The target is bacterial translation initiation factor IF-1.

Target sequence: MAKEEPITVQAVVKEALPNAMFRVELENGHQILAHISGKMRMNYIRITPGDTITVEMSPYDLTRCRIVFRGEPRRKPGDPAGGGRPRPRRR

Starting nanobody, numbered sequentially along the chain: QLQLVESGGGLVQAGGSMRLSCAASGTIINYVMGWHRQAPGKQRELVAKIFVQYIFYDDSVKGRFTISRDNTKNTVYLQMNSLKVEDTAVYYCAAISTSIDRRTYWGQGTQVTVSS

Modelled complex:
């Protein structure tokens, strides 16, 4: 049974949409809708247009992706300086 | 409204090769482009799809078929090698929007017949 790993890529947020969805831009101007991950939602991570993010895309559904990490390490409007929010851990 | 026109189908001997093309009437940058096929009496099934450089192949064609795209020509290709009689089908080009509505467009299909 073939098991395909999720595809992990960087993207830039272009637009916030209703229902915790975002339009994000991948390389060469390609755009796709993204949902914020449950882990990021539980940690109250804010996503705003212009943010660099990491998304996961299933090879079985290339029409959507999931935002799993905000890739900006230091500063954005509203981002905590230096401290960051704790991320959920494995059990 | 996106229109898709397939070309390149025909008759080929088993073990042979064939390349299909799908020309789109507009930009394909924000679509998942794909090839599906339908053999007589069967349901249409996914063969391959591509978005950006991310590609999926059905297991039955992996290693034999290659999907590619040229965004500047708004064209998608399917290179089919090591063809088998089981590959005989009408091949359809599809475009699925990556927007919220996931609107899907289909071409009219091109026949591929693989003789033994």
């Amino acid at each position: 049974m073939a098991k395909e790993e999720p595809i992990t890529v960087q993207a830039v947020v272009k637009e916030a949409l209703p229902n915790a969805m975002f339009r994000v831009e991948l390389e060469n101007g390609h755009q796709i809708l993204a949902h914020i991950s449950g882990k990021m939602r539980m940690n109250y991570i804010r996503i705003t247009p212009g943010d660099t993010i990491t998304v996961e895309m299933s090879p079985y559904d290339l029409t959507r992706c999931r935002i799993v990490f905000r890739g900006e390490p230091r500063r954005k409007p509203g981002d905590p300086a230096g401290g960051g929010r704790p991320r959920p851990r494995r059990r | 409204q996106l229109q898709l026109v397939e070309s390149g189908g025909g008759l080929v001997q088993a073990g042979g090769s064939m390349r299909l093309s799908c020309a789109a009437s507009g930009t394909i940058i924000n679509y998942v482009m794909g090839w599906h096929r339908q053999a007589p009496g069967k349901q249409r099934e996914l063969v391959a799809k591509i978005f950006v450089q991310y590609i999926f192949y059905d297991d039955s064609v992996k290693g034999r078929f290659t999907i590619s795209r040229d965004n500047t020509k708004n064209t998608v290709y399917l290179q089919m090698n090591s063809l088998k009689v089981e590959d005989t089908a009408v091949y359809y080009c599809a475009a699925i929007s990556t927007s919220i509505d996931r609107r899907t467009y289909w071409g009219q299909g091109t026949q591929v017949t693989v003789s033994s």

All structures and outcomes here are computed rather than measured, with each mutation's effect inferred from a prediction of the interface.

The first candidate mutates N to I at position 30, in the binder's CDR1, and this appears highly detrimental to predicted binding. In the parent, the best design so far, N30 lies against target Q31 and hydrogen bonds to its backbone. With isoleucine, the binder has no reliable placement on the target. An isoleucine side chain cannot form that bond, which may explain the loss.

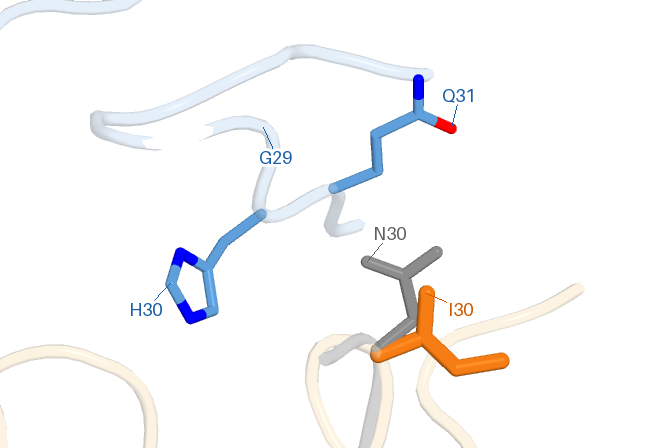
N (gray) to I (orange) at position 30, overlaid on the parent's pose, with target G29, H30 and Q31 in blue. Dashes in these pictures mark polar contacts in a single prediction; the discussion ignores those that don't recur across predictions.

Once I is changed to D at position 29, also in CDR1, the binder is expected to grip the target far more loosely than the parent does. I29 rests on target G29 and H30, whereas the mutant finds no convincing pose. Aspartate probably suits this spot poorly because it replaces a nonpolar surface with a charge that is costly to bury.

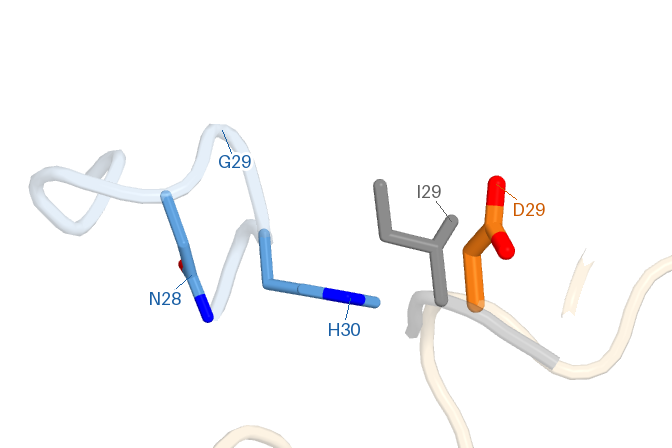
I to D at position 29, beside target N28, G29 and H30.

The thing to know about Y to F at position 54, in CDR2, is that it greatly weakens the modelled interaction. Y54 sits on a hydrophobic patch formed by target I7, V9 and M57. Phenylalanine keeps the ring and lacks only the hydroxyl, yet the complex becomes uncertain. The parent shows no hydrogen bond from that hydroxyl to the target, so the contacts do not explain the result.

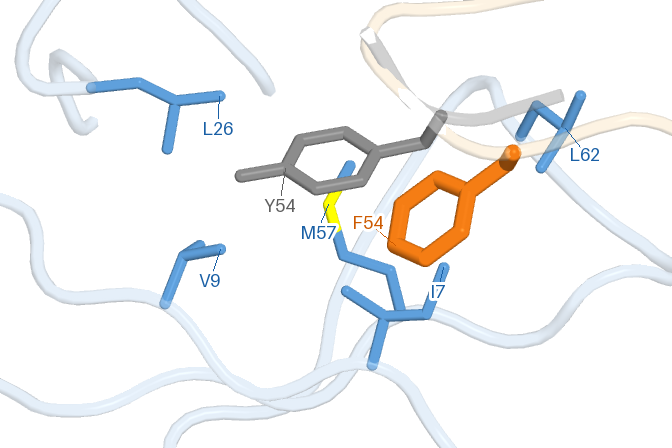
Y to F at position 54, with target I7, V9, L26, M57 and L62.

Mutating R to L at position 102, in CDR3, appears detrimental to predicted binding. R102 forms a salt bridge with target D61 and lies along target R64, despite their like charges. Leucine touches target T63 and R64 but cannot pair with D61. Elsewhere, binder K49 loses its packing against target L62, and binder F56 against target P59. Both the lost charge and these wider shifts may contribute.

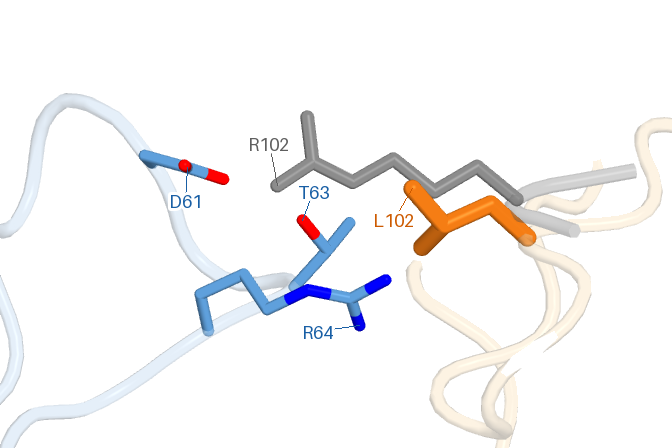
R to L at position 102, near target D61, T63 and R64.

With Y to M at position 54 and F to I at position 56, the binder is predicted to hold the target much more loosely than the parent does. These CDR2 rings cover target I7, V9 and M57 (Y54) and target P59 and Y60 (F56). The replacements are still hydrophobic but give no dependable pose. Shape may therefore matter here, although the two effects cannot be separated.

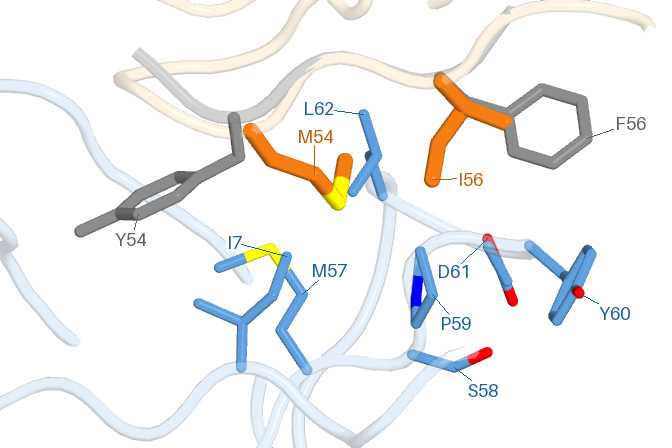
Y to M at position 54 and F to I at position 56, overlaid on the parent's pose, near target I7, M57, P59 and Y60.

The main point about F to L at position 56 together with R to K at position 102 is that the pair sharply weakens the computed interaction. It removes the ring lying on target P59 and Y60 and shortens the basic side chain that reaches target D61. The resulting complex is too uncertain to show new contacts, and neither mutation can be blamed alone.

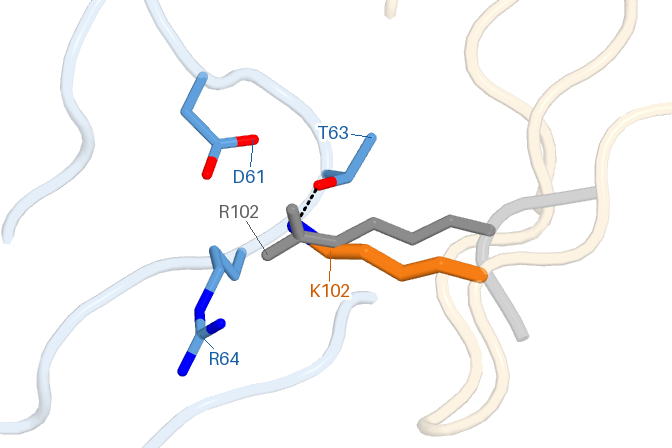
R to K at position 102, with target D61, T63 and R64.

Combining Y to L at position 54 with S to D at position 99 appears very harmful to predicted binding. In the parent, Y54 covers the patch around target I7, and S99 in CDR3 hydrogen bonds through its backbone to target R64. The mutant cannot be placed with confidence. Leucine may fit the patch poorly, or aspartate may disturb the loop despite the nearby positive charge.

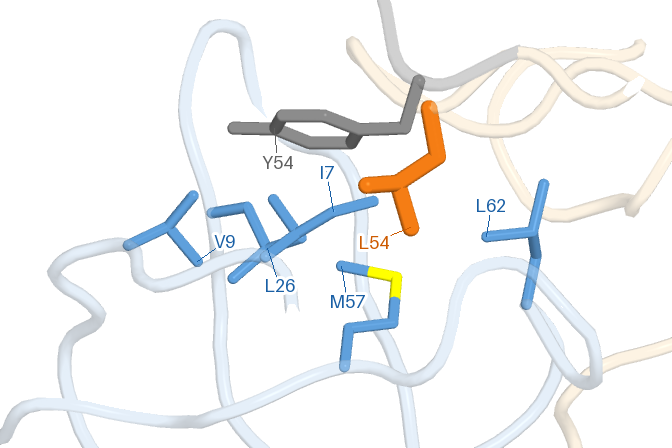
Y to L at position 54, overlaid on the parent's pose, among target I7, V9, L26, M57 and L62.

Once S is changed to G at position 99, the binder is expected to grip the target more tightly than the parent does. The hydrogen bond to target R64 persists, since it uses the binder's backbone and needs no side chain. No new contact accounts for the gain, but glycine allows more backbone conformations and may let CDR3 settle with less strain. This candidate becomes the parent.

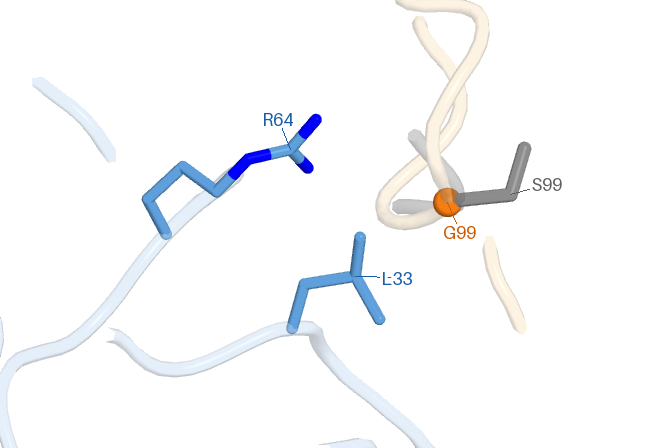
S to G at position 99, beside target L33 and R64.

What matters about V to A at position 52, in CDR2, is that it strengthens the modelled interaction. Valine presses against target L26, E27 and H30, while alanine reaches only H30. A gain with less contact suggests that the branched side chain crowds this surface, or holds nonpolar bulk too near the charge of E27. A52 is carried forward with G99.

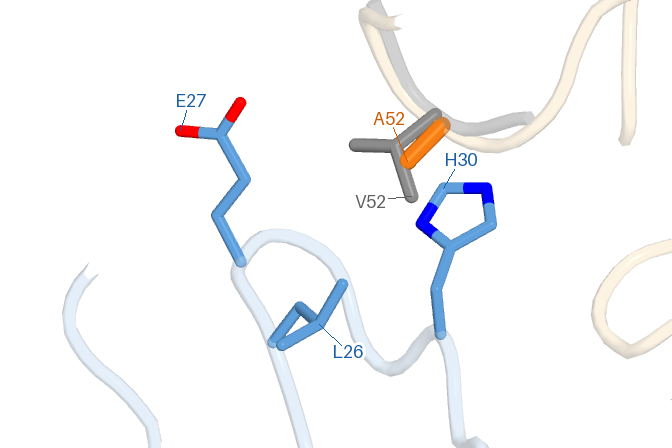
V to A at position 52, with target L26, E27 and H30.

Together, S to D at position 97 and G to S at position 99 appear strongly detrimental to predicted binding. Residue 97 only grazes target T63 before and after, and residue 99 keeps its backbone bond to target R64. However, binder T98 loses its backbone pairing with target L33, and binder I29 comes away from target G29. Restoring serine undoes an earlier gain and probably explains part of the drop, while the aspartate's share is unknown.

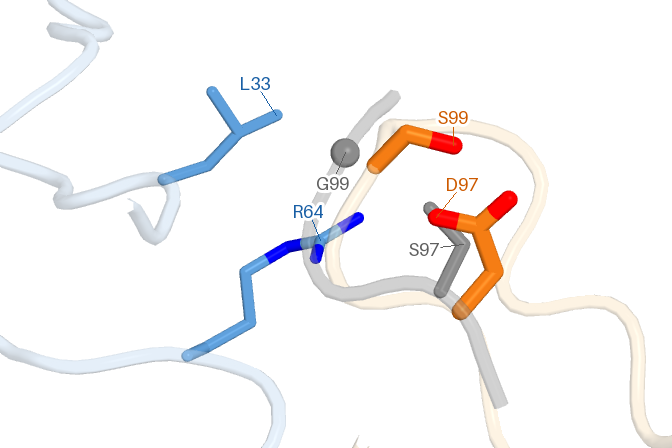
S to D at position 97 and G to S at position 99, with target L33 and R64.

After mutation of T to M at position 98, the binder is predicted to hold the target far more loosely than the parent does. T98 is closely engaged: it hydrogen bonds to the backbone of target Q31, sits against target I32, and bonds through its own backbone to target L33 and R64. Methionine yields no trustworthy pose. It is longer and has no hydroxyl, so it probably cannot support this close approach of CDR3.

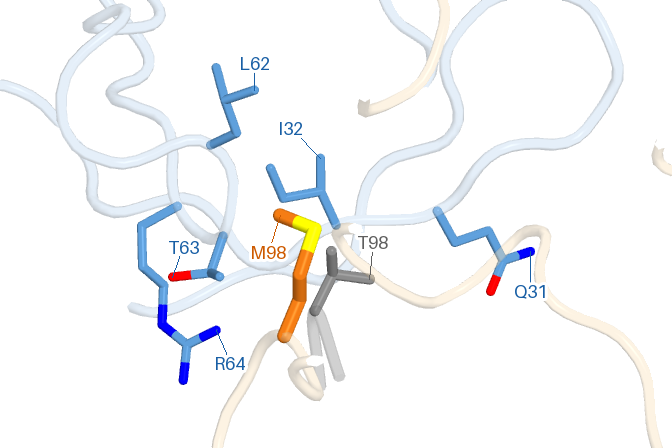
T to M at position 98, overlaid on the parent's pose, near target Q31, I32, L62, T63 and R64.

The thing to know about R to K at position 102, now made alone, is that it leaves the predicted interaction about as strong as before. Arginine's salt bridge to target D61 and hydrogen bond to target T63 both go, and lysine merely brushes target R64, while binder F56 gains contact with target P59. The salt bridge thus seems dispensable. Given the leucine result, a positive or polar side chain may be what counts, though the parents differ. R102 stays.

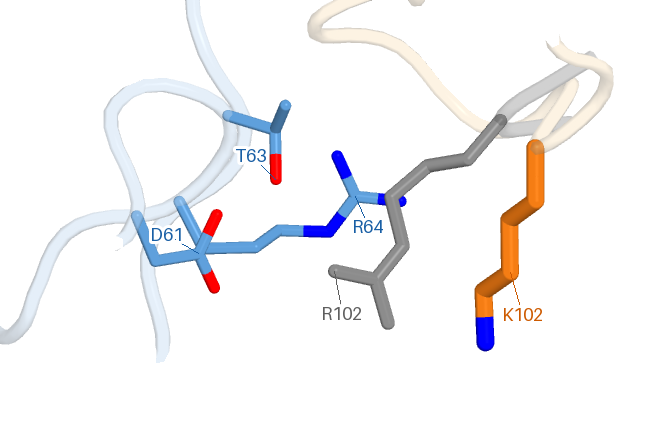
R to K at position 102, beside target D61, T63 and R64.

The pair F to V at position 56 and I to T at position 96 appears beneficial to predicted binding. In this parent F56 only skims target P59, whereas valine sits against it. In CDR3, threonine keeps isoleucine's contact with target T63, and elsewhere binder K49 loses its hydrogen bond to the backbone of target Y60. Smaller branched side chains may let the loops seat better, but neither mutation can take the credit alone. Both pass into the new parent.

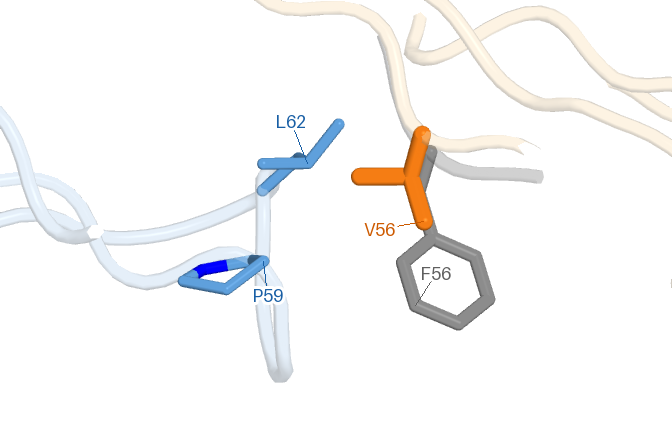
F to V at position 56, with target P59 and L62.

Once T is changed to G at position 96, the binder is expected to grip the target more loosely than the parent does. Threonine rests on target T63, which glycine hardly reaches. Binder T98 and I100 also lose their backbone bonds to target R64, and I100 leaves target L33. A side chain at position 96 may therefore help hold the rest of CDR3 in place.

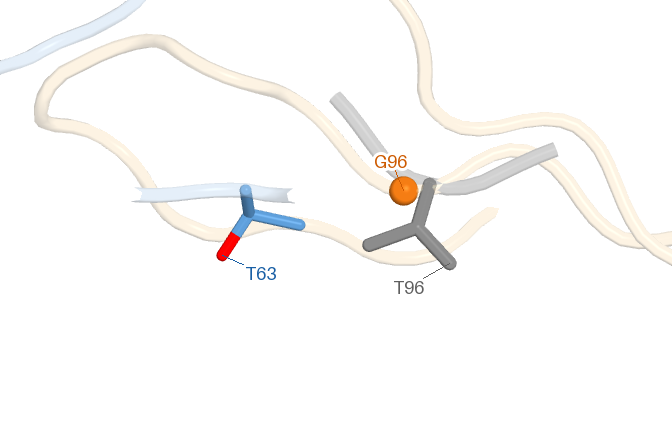
T to G at position 96, next to target T63.

The main point about N to T at position 30 with T to Q at position 96 is that they weaken the computed interaction. Glutamine maintains the contact with target T63, but T30 has only a glancing contact with target Q31 and loses the bond to its backbone. That loss is a plausible cause and agrees with the isoleucine result at position 30, though glutamine may contribute too.

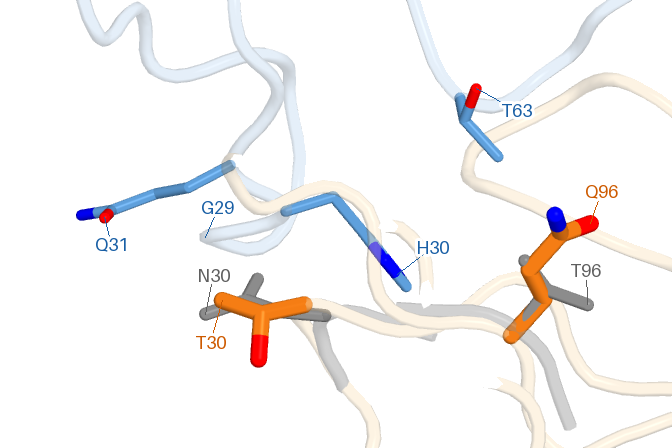
N to T at position 30 and T to Q at position 96, with target G29, H30, Q31 and T63.

Mutating T to Q at position 98 appears highly detrimental to predicted binding. Glutamine lies against target I32 and T63 but loses threonine's hydrogen bonds to target Q31 and R64. Binder I100 also lets go of target L33 and R64, and a restored bond from binder K49 to the backbone of target Y60 does not compensate. Since methionine fares badly too, the site probably has little room for a long side chain, polar or not.

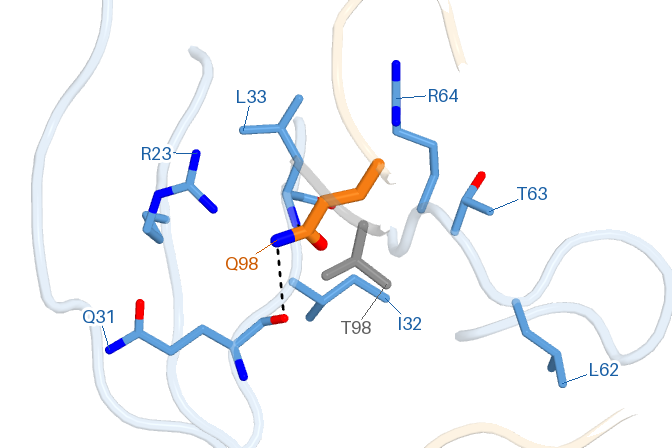
T to Q at position 98, among target Q31, I32, L33, T63 and R64.

The best design overall carries V to A at position 52, F to V at position 56, I to T at position 96 and S to G at position 99. It is predicted to bind far better than the starting nanobody, with moderate confidence in the modelled interface.

Its sequence: QLQLVESGGGLVQAGGSMRLSCAASGTIINYVMGWHRQAPGKQRELVAKIFAQYIVYDDSVKGRFTISRDNTKNTVYLQMNSLKVEDTAVYYCAATSTGIDRRTYWGQGTQVTVSS

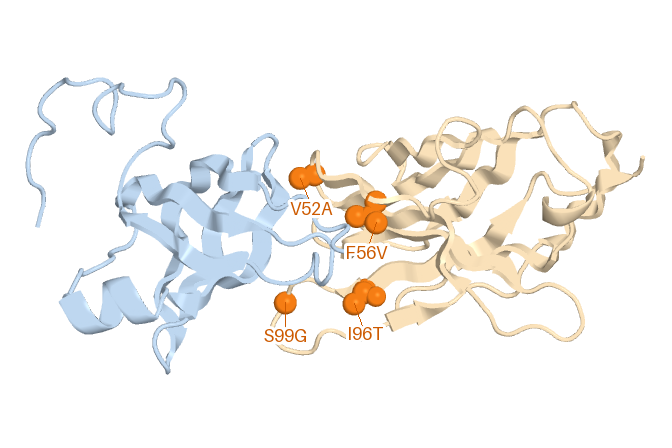
The final complex, with the target pale blue, the binder pale orange and the side chains that differ from the start as orange spheres.

The predictions favor a binder that fits closely along target residues 29 to 33 and against the loop from target P59 to R64. Short polar side chains at binder N30 and T98 seem central, as each hydrogen bonds to the backbone of target Q31. Isoleucine is preferred at binder position 29, against target G29 and H30, and tyrosine at position 54, over target I7 and M57. Binder V32, K49, F51, N71 and I100 also make contacts, but their preferences are untested.

Around these residues, the predictions lean toward small binder side chains: alanine at 52, glycine at 99 and, as a pair, valine at 56 and threonine at 96. Position 102 accepts arginine or, in at least one parent, lysine. The changes they disfavor are aspartate at 29, loss of the hydrogen bond at 30, replacement of Y54 even by phenylalanine, glycine at 96, long side chains at 98 and leucine at 102.